# Designing an antibody Fv against the exodeoxyribonuclease 7 small subunit

The target is the exodeoxyribonuclease 7 small subunit from Micrococcales: MESEGTTSEPQELPEDIQALGYEEARDQLFSIVQTLERNQSGLEESIALWERSELLARRCEQWLDGARVRLDRALERQQDVPEESSSQD

The starting Fv, with its heavy and light chains each numbered sequentially: VH: QVQLVQSGAEVKKPGASVKVSCKASGYTFTDYVIHWVRQAPGQGLEWMGYIGPHNGITKYNEKFKGKATMTSDTSASTAYMELSSLRSDDTAVYYCARLFGSPSSDDYWGQGTTVTVSS VL: DIVMTQSPSTLSASVGDRVTITCKASQSVTLWLAWYQQKPGKAPKLLISDASSLASGVPSRFSGSGSGTEFTLTISSLQPDDFATYFCQQSYEAPYTFGQGTKLEIK

The predicted pose of the binder on its target:
Amino acid sequence: MESEGTTSEPQELPEDIQALGYEEARDQLFSIVQTLERNQSGLEESIALWERSELLARRCEQWLDGARVRLDRALERQQDVPEESSSQD
Amino acid sequence: QVQLVQSGAEVKKPGASVKVSCKASGYTFTDYVIHWVRQAPGQGLEWMGYIGPHNGITKYNEKFKGKATMTSDTSASTAYMELSSLRSDDTAVYYCARLFGSPSSDDYWGQGTTVTVSS
Amino acid sequence: DIVMTQSPSTLSASVGDRVTITCKASQSVTLWLAWYQQKPGKAPKLLISDASSLASGVPSRFSGSGSGTEFTLTISSLQPDDFATYFCQQSYEAPYTFGQGTKLEIK
Repeated sequence: MESEGTTSEPQELPEDIQALGYEEARDQLFSIVQTLERNQSGLEESIALWERSELLARRCEQWLDGARVRLDRALERQQDVPEESSSQD
Repeated sequence: QVQLVQSGAEVKKPGASVKVSCKASGYTFTDYVIHWVRQAPGQGLEWMGYIGPHNGITKYNEKFKGKATMTSDTSASTAYMELSSLRSDDTAVYYCARLFGSPSSDDYWGQGTTVTVSS
Repeated sequence: DIVMTQSPSTLSASVGDRVTITCKASQSVTLWLAWYQQKPGKAPKLLISDASSLASGVPSRFSGSGSGTEFTLTISSLQPDDFATYFCQQSYEAPYTFGQGTKLEIK
């Protein structure tokens, strides 16, 4: 896993983060949070973990934003044409 | 139950190509990265790279750039790895896998595909 | 690349022994270290994730410890089923390198 800088950025996520699907990104984020809560890492390791967690959180947000867009489209189609739509990622 | 089923063993001559398939079932294929790992006879494990099936992003171990090409077909829930310009030292078992560093997500490995390169 | 060095390369032991295998990383991998067991002709099987978390279905005689650059896999009372090859793998930074392996043999 790679980390990007020490500041929040609006830039595209690193490739290794972008490769992750939602479930995998969420699982990795959860693991980092648990690691930080156990307080077993030194300062530099904790900073690296925190920076990685921010990237993973942004990845999860990307997926959730995409799901909202698909849901909005499905609701608009139901208003125009009464049909049963399946939602999926 | 998550399953990764690989294509069968291959015997090739030097200079040929081979394409190994890895069909996933039991989960949503695009949710997880597929990794490729090789093991030469009597040797250890080498990480070769991964592909993110939902967007096709790949990462290769530099050792295998130009040798391996990883692709996927999301409609078939199948990942592929093609090895080009085969040499005898490409003889190995090749695994696809979902690799995790988290206890909440088990690992899953294909059964392995033996590729033998002989003159 | 992060180099993972296991020691020993081969270990002979008897049923009931306590065995310890170490894995040293050339730079910190935090806690992102996994241990695998592999038997001949089979794919590897996850034993330990995140340095110390026991994978589902793995017997409690297996344990992992360490962080940063040095990690240990311990089998507290060796069973016949435990004769296999063991690998560590870091997942901190690509390429996600494995150690060279430790073959655990019956004495």

Every structure and binding outcome here comes from computational prediction rather than measurement.

## CDR-H3 and the edge of CDR-H2

Do heavy F100M and G101L together reduce the binder's affinity for the target?

Result: No, predicted affinity seems steady. In CDR-H3, heavy Met100 rests against target Glu24, which Phe100 only grazes, while position 101 has no stable partner as glycine or leucine. New heavy-chain hydrogen bonds to target Glu24 and Asp27 may be offset by lost light-chain contacts with Thr35 and Glu45. The starting design remains the baseline, the best design so far, on which each candidate is built.

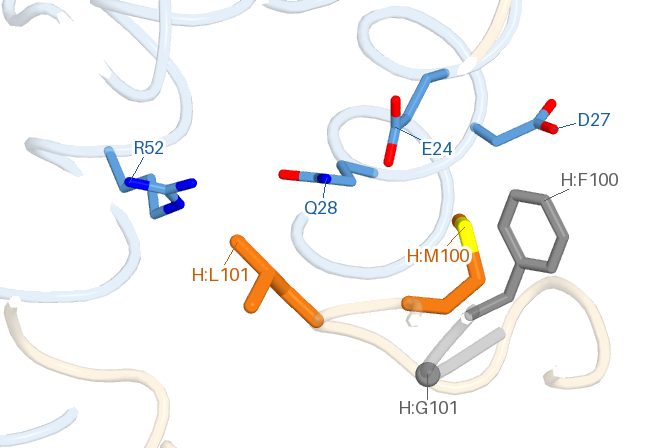
Heavy F100M and G101L, with old side chains in gray, new ones in orange, and target Glu24, Asp27, Gln28 and Arg52 in blue. Dashes in these pictures mark polar contacts in a single prediction; the text goes by what most predictions agree on, which may be fewer bonds.

How do the heavy T58K and K59R substitutions alter the interaction with the target?

Result: They leave the modelled interaction essentially unaltered. Positive charge might seem to suit target Glu15, but heavy Lys58 only brushes it, as threonine does, and Arg59 comes just within reach. Neither CDR-H2 residue forms a salt bridge, and the pair is set aside.

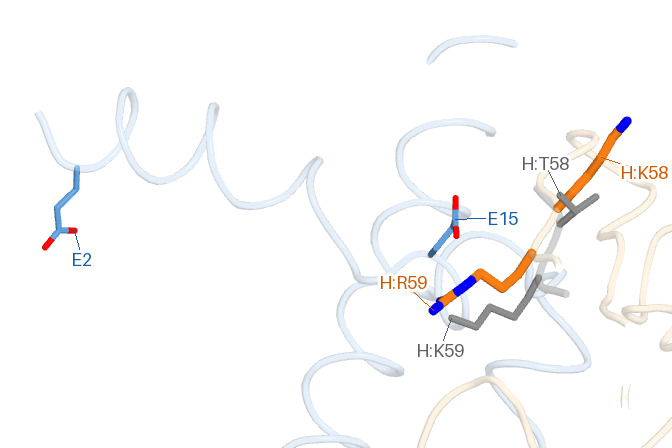
Heavy T58K and K59R, shown with target Glu2 and Glu15.

Would the heavy F100Y candidate bind better or worse than the baseline?

Result: Neither; it is predicted to bind about the same. With its added hydroxyl, heavy Tyr100 skims target Gln28 and Ser31 as well as Glu24, but finds no steady hydrogen bond. The baseline keeps phenylalanine.

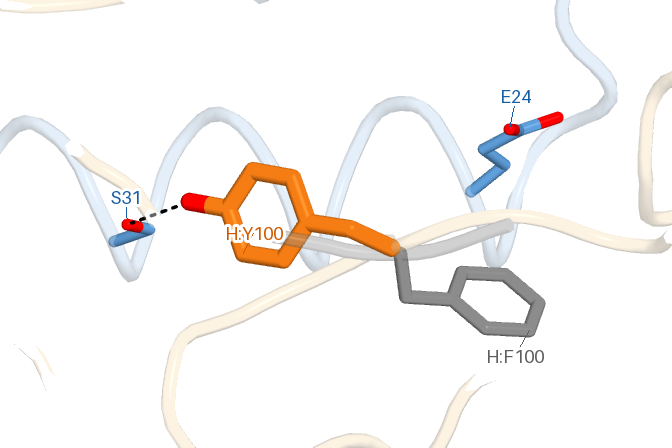
Heavy F100Y, shown with target Glu24 and Ser31.

## Heavy-chain contacts around target Ala19 and Glu23

What is your best estimate: do heavy D31K and S104Y strengthen, weaken or preserve binding?

Result: They weaken it, by this prediction. Heavy Asp31 in CDR-H1 sits against the like charge of target Glu23, so lysine looks attractive, and heavy Ser104 in CDR-H3 has no stable contact to lose. Yet the candidate cannot be placed reliably on the target, so contacts cannot explain the decline. Neither substitution is kept.

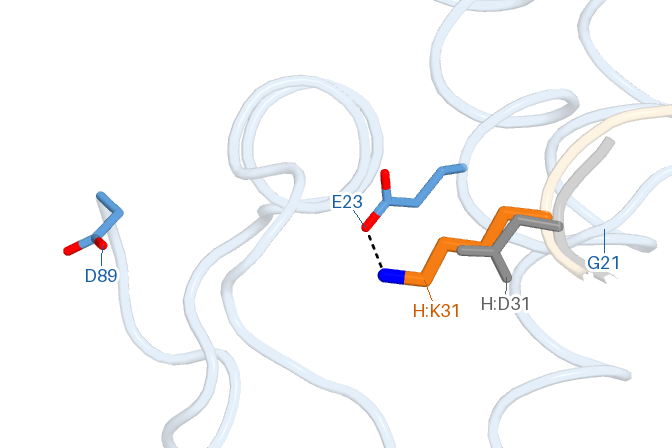
Heavy D31K, shown with target Gly21, Glu23 and Asp89.

What is your verdict on heavy I57Y with S105N: a help, a hindrance or neither?

Result: A hindrance to predicted binding. In the baseline, heavy Ile57 lies against target Glu15, Gln18 and Ala19, while heavy Ser105 has no steady partner. A broad ring may fit that patch poorly, but the candidate's binding position is uncertain and either change could be responsible. Both are dropped.

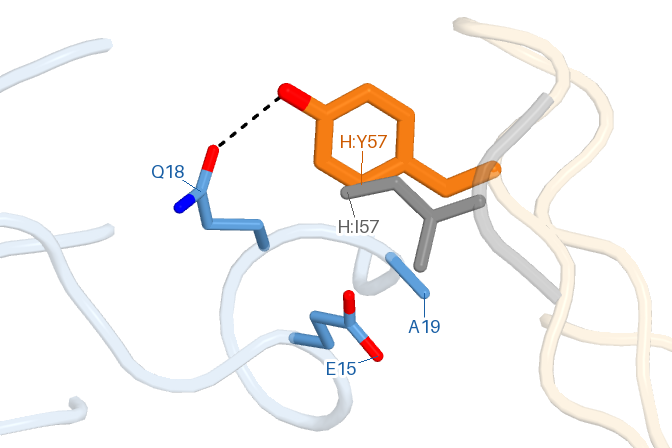
Heavy I57Y, shown with target Glu15, Gln18 and Ala19.

Does the candidate with heavy V33A and G52L retain less affinity than the baseline?

Result: Yes, it is predicted to retain far less. Heavy Val33 nestles against target Ala19, Leu20 and Glu24, and heavy Gly52 just meets Ala19. Alanine would remove nonpolar surface, while leucine would add bulk where there may be little room. This remains inference, since no dependable complex emerges, and the baseline stands.

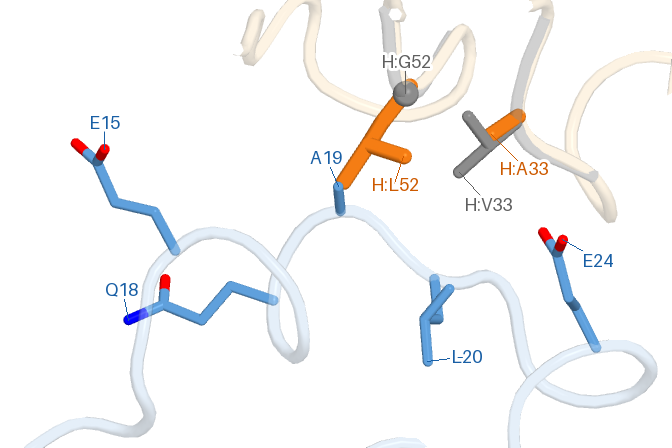
Heavy V33A and G52L, laid onto the baseline's pose, with target Ala19, Leu20 and Glu24.

Do heavy Y50N and G101Q reduce the binder's affinity?

Result: Yes, computed affinity falls sharply. Heavy Tyr50 covers target Asp16 and Ala19 in the baseline, whereas heavy Gly101 makes no lasting contact. Losing the aromatic surface is a plausible cause, though replacing glycine could also constrain CDR-H3. The candidate has no trustworthy placement to settle the matter and is discarded.

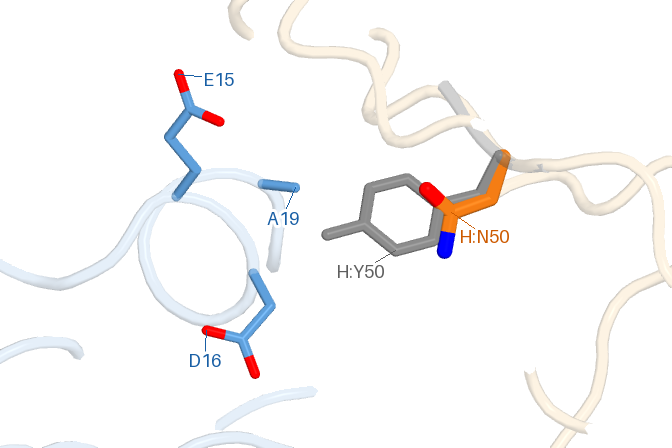
Heavy Y50N, laid onto the baseline's pose, with target Glu15, Asp16 and Ala19.

How do heavy D31K and I57K alter the interaction?

Result: The predicted interaction is greatly diminished, with no well-defined binding position. The lysines replace residues touching target Glu23 and Glu15, and position 57 gives up its branched nonpolar side chain. Both candidates with heavy Lys31 fare poorly, though neither isolates it. Opposite charge alone appears insufficient here, and the baseline is unchanged.

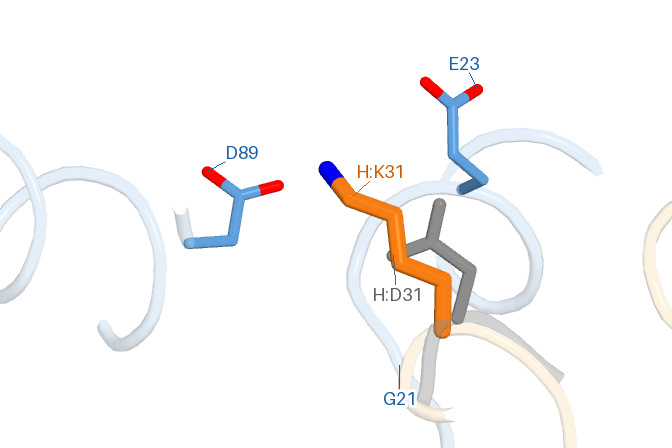
Heavy D31K, laid onto the baseline's pose, with target Gly21, Glu23 and Asp89.

## CDR-L3 and the tip of CDR-H2

Would the light E93F candidate bind better or worse than the baseline?

Result: Neither; expected binding is about the same. Light position 93 in CDR-L3 has no stable target contact as glutamate or phenylalanine, which probably explains why so large a chemical change matters so little. Glutamate stays.

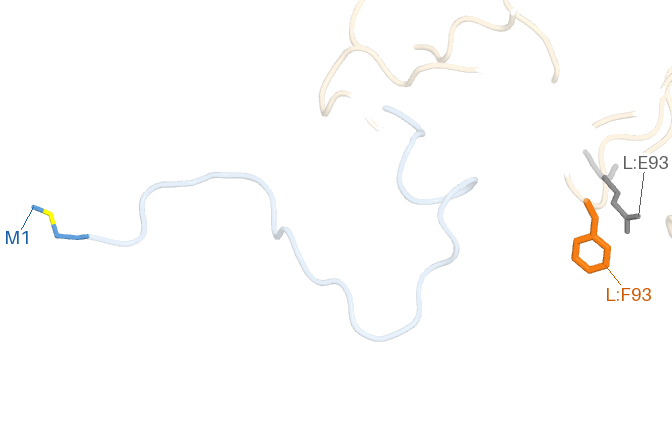
Light E93F, shown with target Met1.

Would you estimate that heavy H54N strengthens, weakens or preserves binding?

Result: It strengthens binding, by this computed estimate. Heavy His54 leans on target Ala19 and Trp63 and hydrogen-bonds to Arg59. Asparagine keeps the Arg59 bond and adds one to the Ala19 backbone, suggesting that a compact amide suits this spot.

Elsewhere, heavy Asp31 and Tyr32 gain hydrogen bonds to target Glu24 and Asp27, respectively, while some contacts with target Asp16 and Glu45 lapse. H54N enters the baseline.

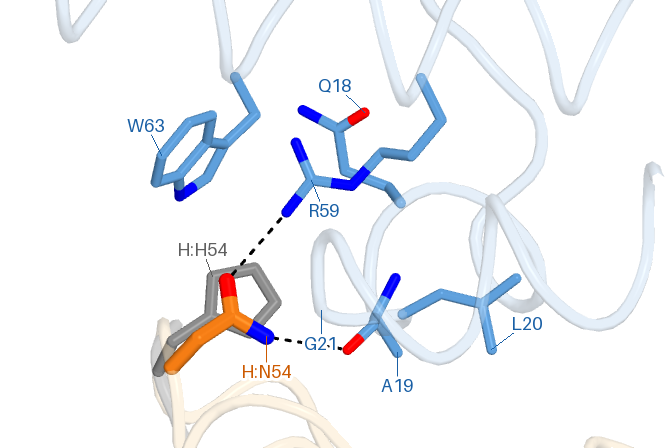
Heavy H54N, shown with target Ala19, Arg59 and Trp63.

## CDR-H1, CDR-H3 and CDR-L1 along the target helices

Are heavy D31H and F100N a help, a hindrance or neither?

Result: A help to predicted binding. Heavy His31 still touches target Glu23 but no longer confronts it with a negative charge. It reaches target Trp63 and hydrogen-bonds to the backbone at Gly21 and Glu23, replacing aspartate's backbone bond to Glu24.

Heavy Asn100, like phenylalanine, only grazes target Gln28. The contacts therefore point toward position 31, though this candidate cannot separate the two effects. Both substitutions are carried forward.

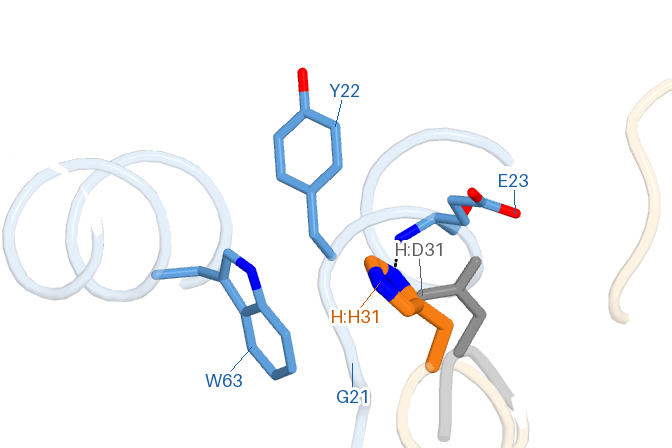
Heavy D31H, shown with target Gly21, Tyr22, Glu23 and Trp63.

Does the heavy Y32R candidate retain less affinity than the baseline?

Result: Yes, much less in the prediction. Heavy Tyr32 hydrogen-bonds to target Glu23 and Asp27 while lying against Glu23 and Glu24. Arginine keeps that packing and turns the hydrogen bonds into salt bridges, so the contacts do not readily explain the loss. Perhaps a rigid, neutral ring is easier to bury than a flexible, charged chain. Tyrosine stays.

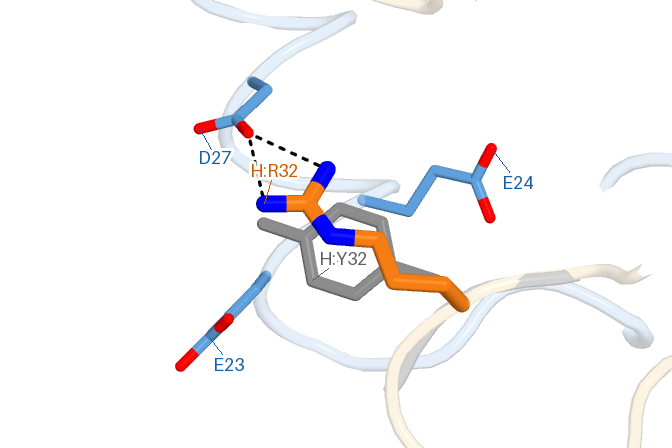
Heavy Y32R, shown with target Glu23, Glu24 and Asp27.

Do heavy S104L and light T30V reduce the binder's affinity?

Result: No, predicted affinity seems to increase. Where serine has no steady partner, heavy Leu104 settles against target Asp27 and Phe30, whose ring suits a nonpolar neighbor. In CDR-L1, light Val30 swaps threonine's hydroxyl for a methyl group, keeping contact with target Glu45 and adding Ala48.

Light Leu31 also gains contact with target Glu45 and Leu49, and light Tyr96 hydrogen-bonds to target Asp16. Better packing on either chain could account for the gain, and both substitutions join the baseline.

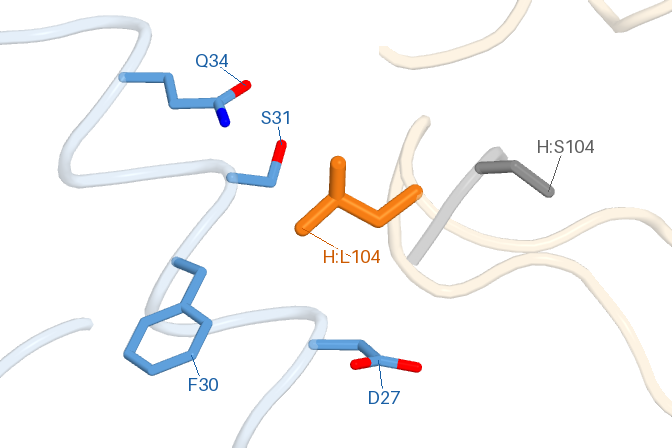
Heavy S104L, shown with target Asp27, Phe30, Ser31 and Gln34.

## The heavy loops and the target backbone

How does heavy N54F alter the interaction?

Result: The modelled interaction is diminished. Heavy Asn54 touches target Trp63 in the current baseline, and phenylalanine does too, but its ring cannot make the hydrogen bonds to Arg59 and the Ala19 backbone. As a lone substitution, it suggests that these polar contacts matter more here than aromatic bulk. Asparagine is retained.

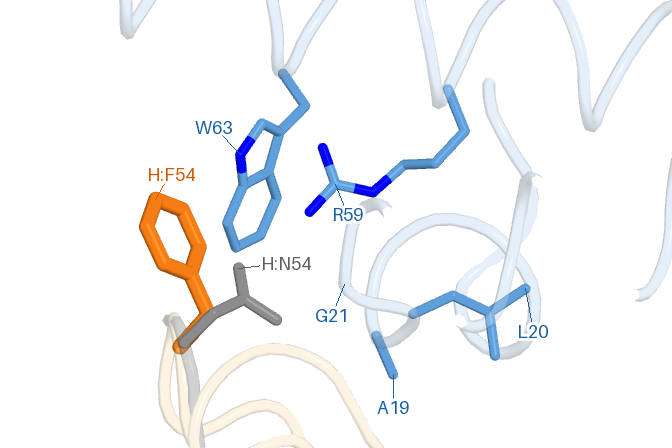
Heavy N54F, shown with target Ala19, Arg59 and Trp63.

Would the candidate with heavy H31L and S102Q bind better or worse than the baseline?

Result: Far worse, according to the prediction. Heavy Leu31 still meets target Glu23 and Trp63, but loses Tyr22 and the backbone hydrogen bonds at Gly21 and Glu23. Heavy Gln102 trades serine's bond to the target Asp27 backbone for contact with Gln28 and a bond to Ser31. Both positions thus release the target backbone, which may explain the drop, and neither change is kept.

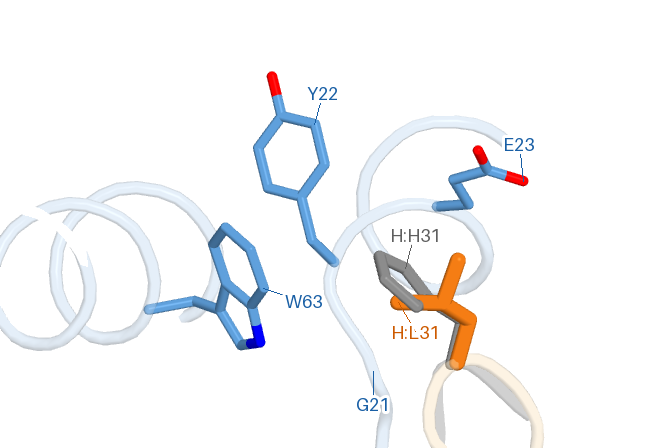
Heavy H31L, shown with target Gly21, Tyr22, Glu23 and Trp63.

By your estimate, do heavy N55S and S102T strengthen, weaken or preserve binding?

Result: They weaken it, as computed. The shorter heavy Ser55 loses asparagine's hydrogen bond to the target Gln18 backbone. Heavy Thr102 rests on target Gln28 and Ser31 instead of bonding to the Asp27 backbone, and the unchanged heavy Asn54 loses its bonds to target Ala19 and Arg59. Even conservative substitutions can apparently unsettle this network, so the baseline stands.

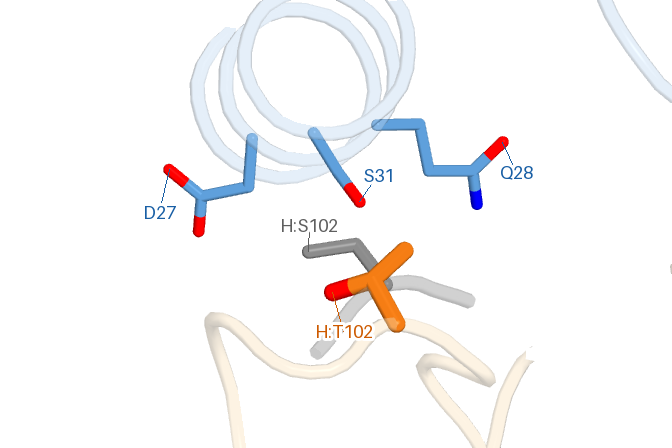
Heavy S102T, shown with target Asp27, Gln28 and Ser31.

What is your verdict on heavy G52L with L99R: a help, a hindrance or neither?

Result: A severe hindrance to predicted binding. In the baseline, heavy Gly52 and Leu99 lightly touch target Ala19 and Glu24, respectively. Arginine might be expected to pair with that glutamate, but the candidate yields no reliable arrangement in which to check. Crowding at either position is possible, and the pair is rejected.

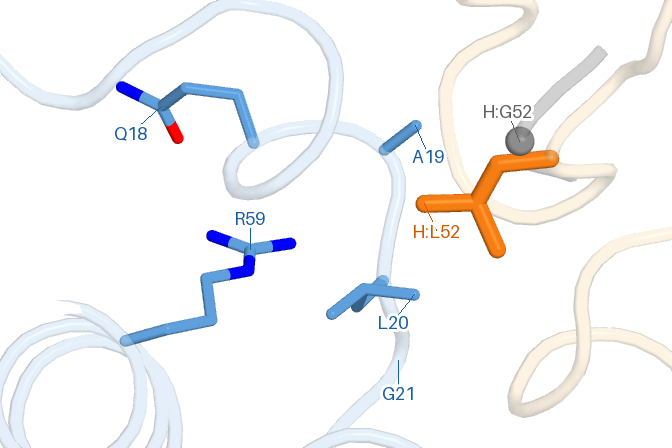
Heavy G52L, shown with target Gln18, Ala19, Leu20, Gly21 and Arg59.

Does the candidate with heavy G52L and N54D retain less affinity than the baseline?

Result: Yes, its predicted affinity is far lower. Heavy Leu52 now presses on target Ala19, while heavy Asp54 keeps contact with Trp63 but loses the bonds to Ala19 and Arg59. CDR-H1 also loses hydrogen bonds to target Gly21 and Glu23.

Leucine may wedge the surfaces apart, and aspartate lacks asparagine's side-chain hydrogen-bond donor. Every candidate with G52L fares far worse, although it always accompanies another substitution. Neither change is adopted.

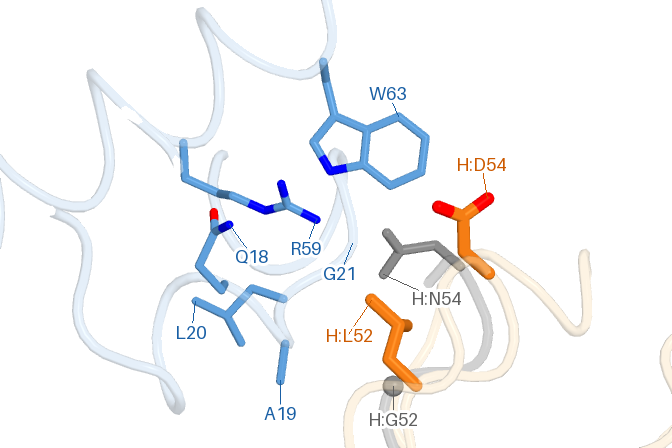
Heavy G52L and N54D, shown with target Ala19, Gly21, Arg59 and Trp63.

## The whole interface

The best design overall carries heavy D31H, H54N, F100N and S104L, together with light T30V: VH: QVQLVQSGAEVKKPGASVKVSCKASGYTFTHYVIHWVRQAPGQGLEWMGYIGPNNGITKYNEKFKGKATMTSDTSASTAYMELSSLRSDDTAVYYCARLNGSPLSDDYWGQGTTVTVSS VL: DIVMTQSPSTLSASVGDRVTITCKASQSVVLWLAWYQQKPGKAPKLLISDASSLASGVPSRFSGSGSGTEFTLTISSLQPDDFATYFCQQSYEAPYTFGQGTKLEIK

It is predicted to bind far better than the starting design, with moderate confidence in the modelled interface.

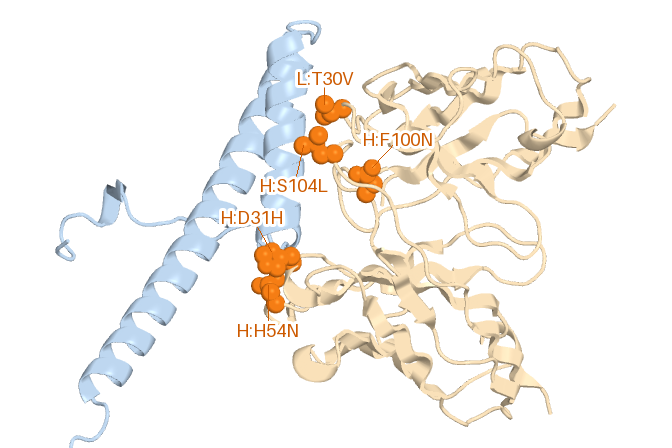
The whole final complex, with the target in pale blue, the binder in pale orange and side chains that differ from the start as orange spheres.

The predictions favor a binder that hydrogen-bonds to the target backbone in and around the Leu20–Gly21 loop. The clearest case is a small, neutral amide at heavy position 54, bridging target Ala19 and Arg59. Heavy His31, Asn55 and Ser102 also bond to the target backbone, though the support for these polar residues comes from paired substitutions.

Around them, the predictions favor tyrosine at heavy 32 and probably 50, branched nonpolar side chains at heavy 33 and 57, and glycine at heavy 52. Heavy Leu104 and light Val30, favored as a pair, extend the packing to target Phe30 and Ala48, while light Leu31 and Trp32 cover target Leu49. Heavy 58, 59 and 100 and light 93 appear more tolerant of change.

The same predictions argue against adding lysine or arginine merely because the target is acidic, placing bulk at heavy 52, or trading backbone hydrogen bonds for side-chain contact. This target appears to prefer close-fitting neutral side chains, polar where its backbone is accessible and nonpolar where its helices expose hydrophobic surface.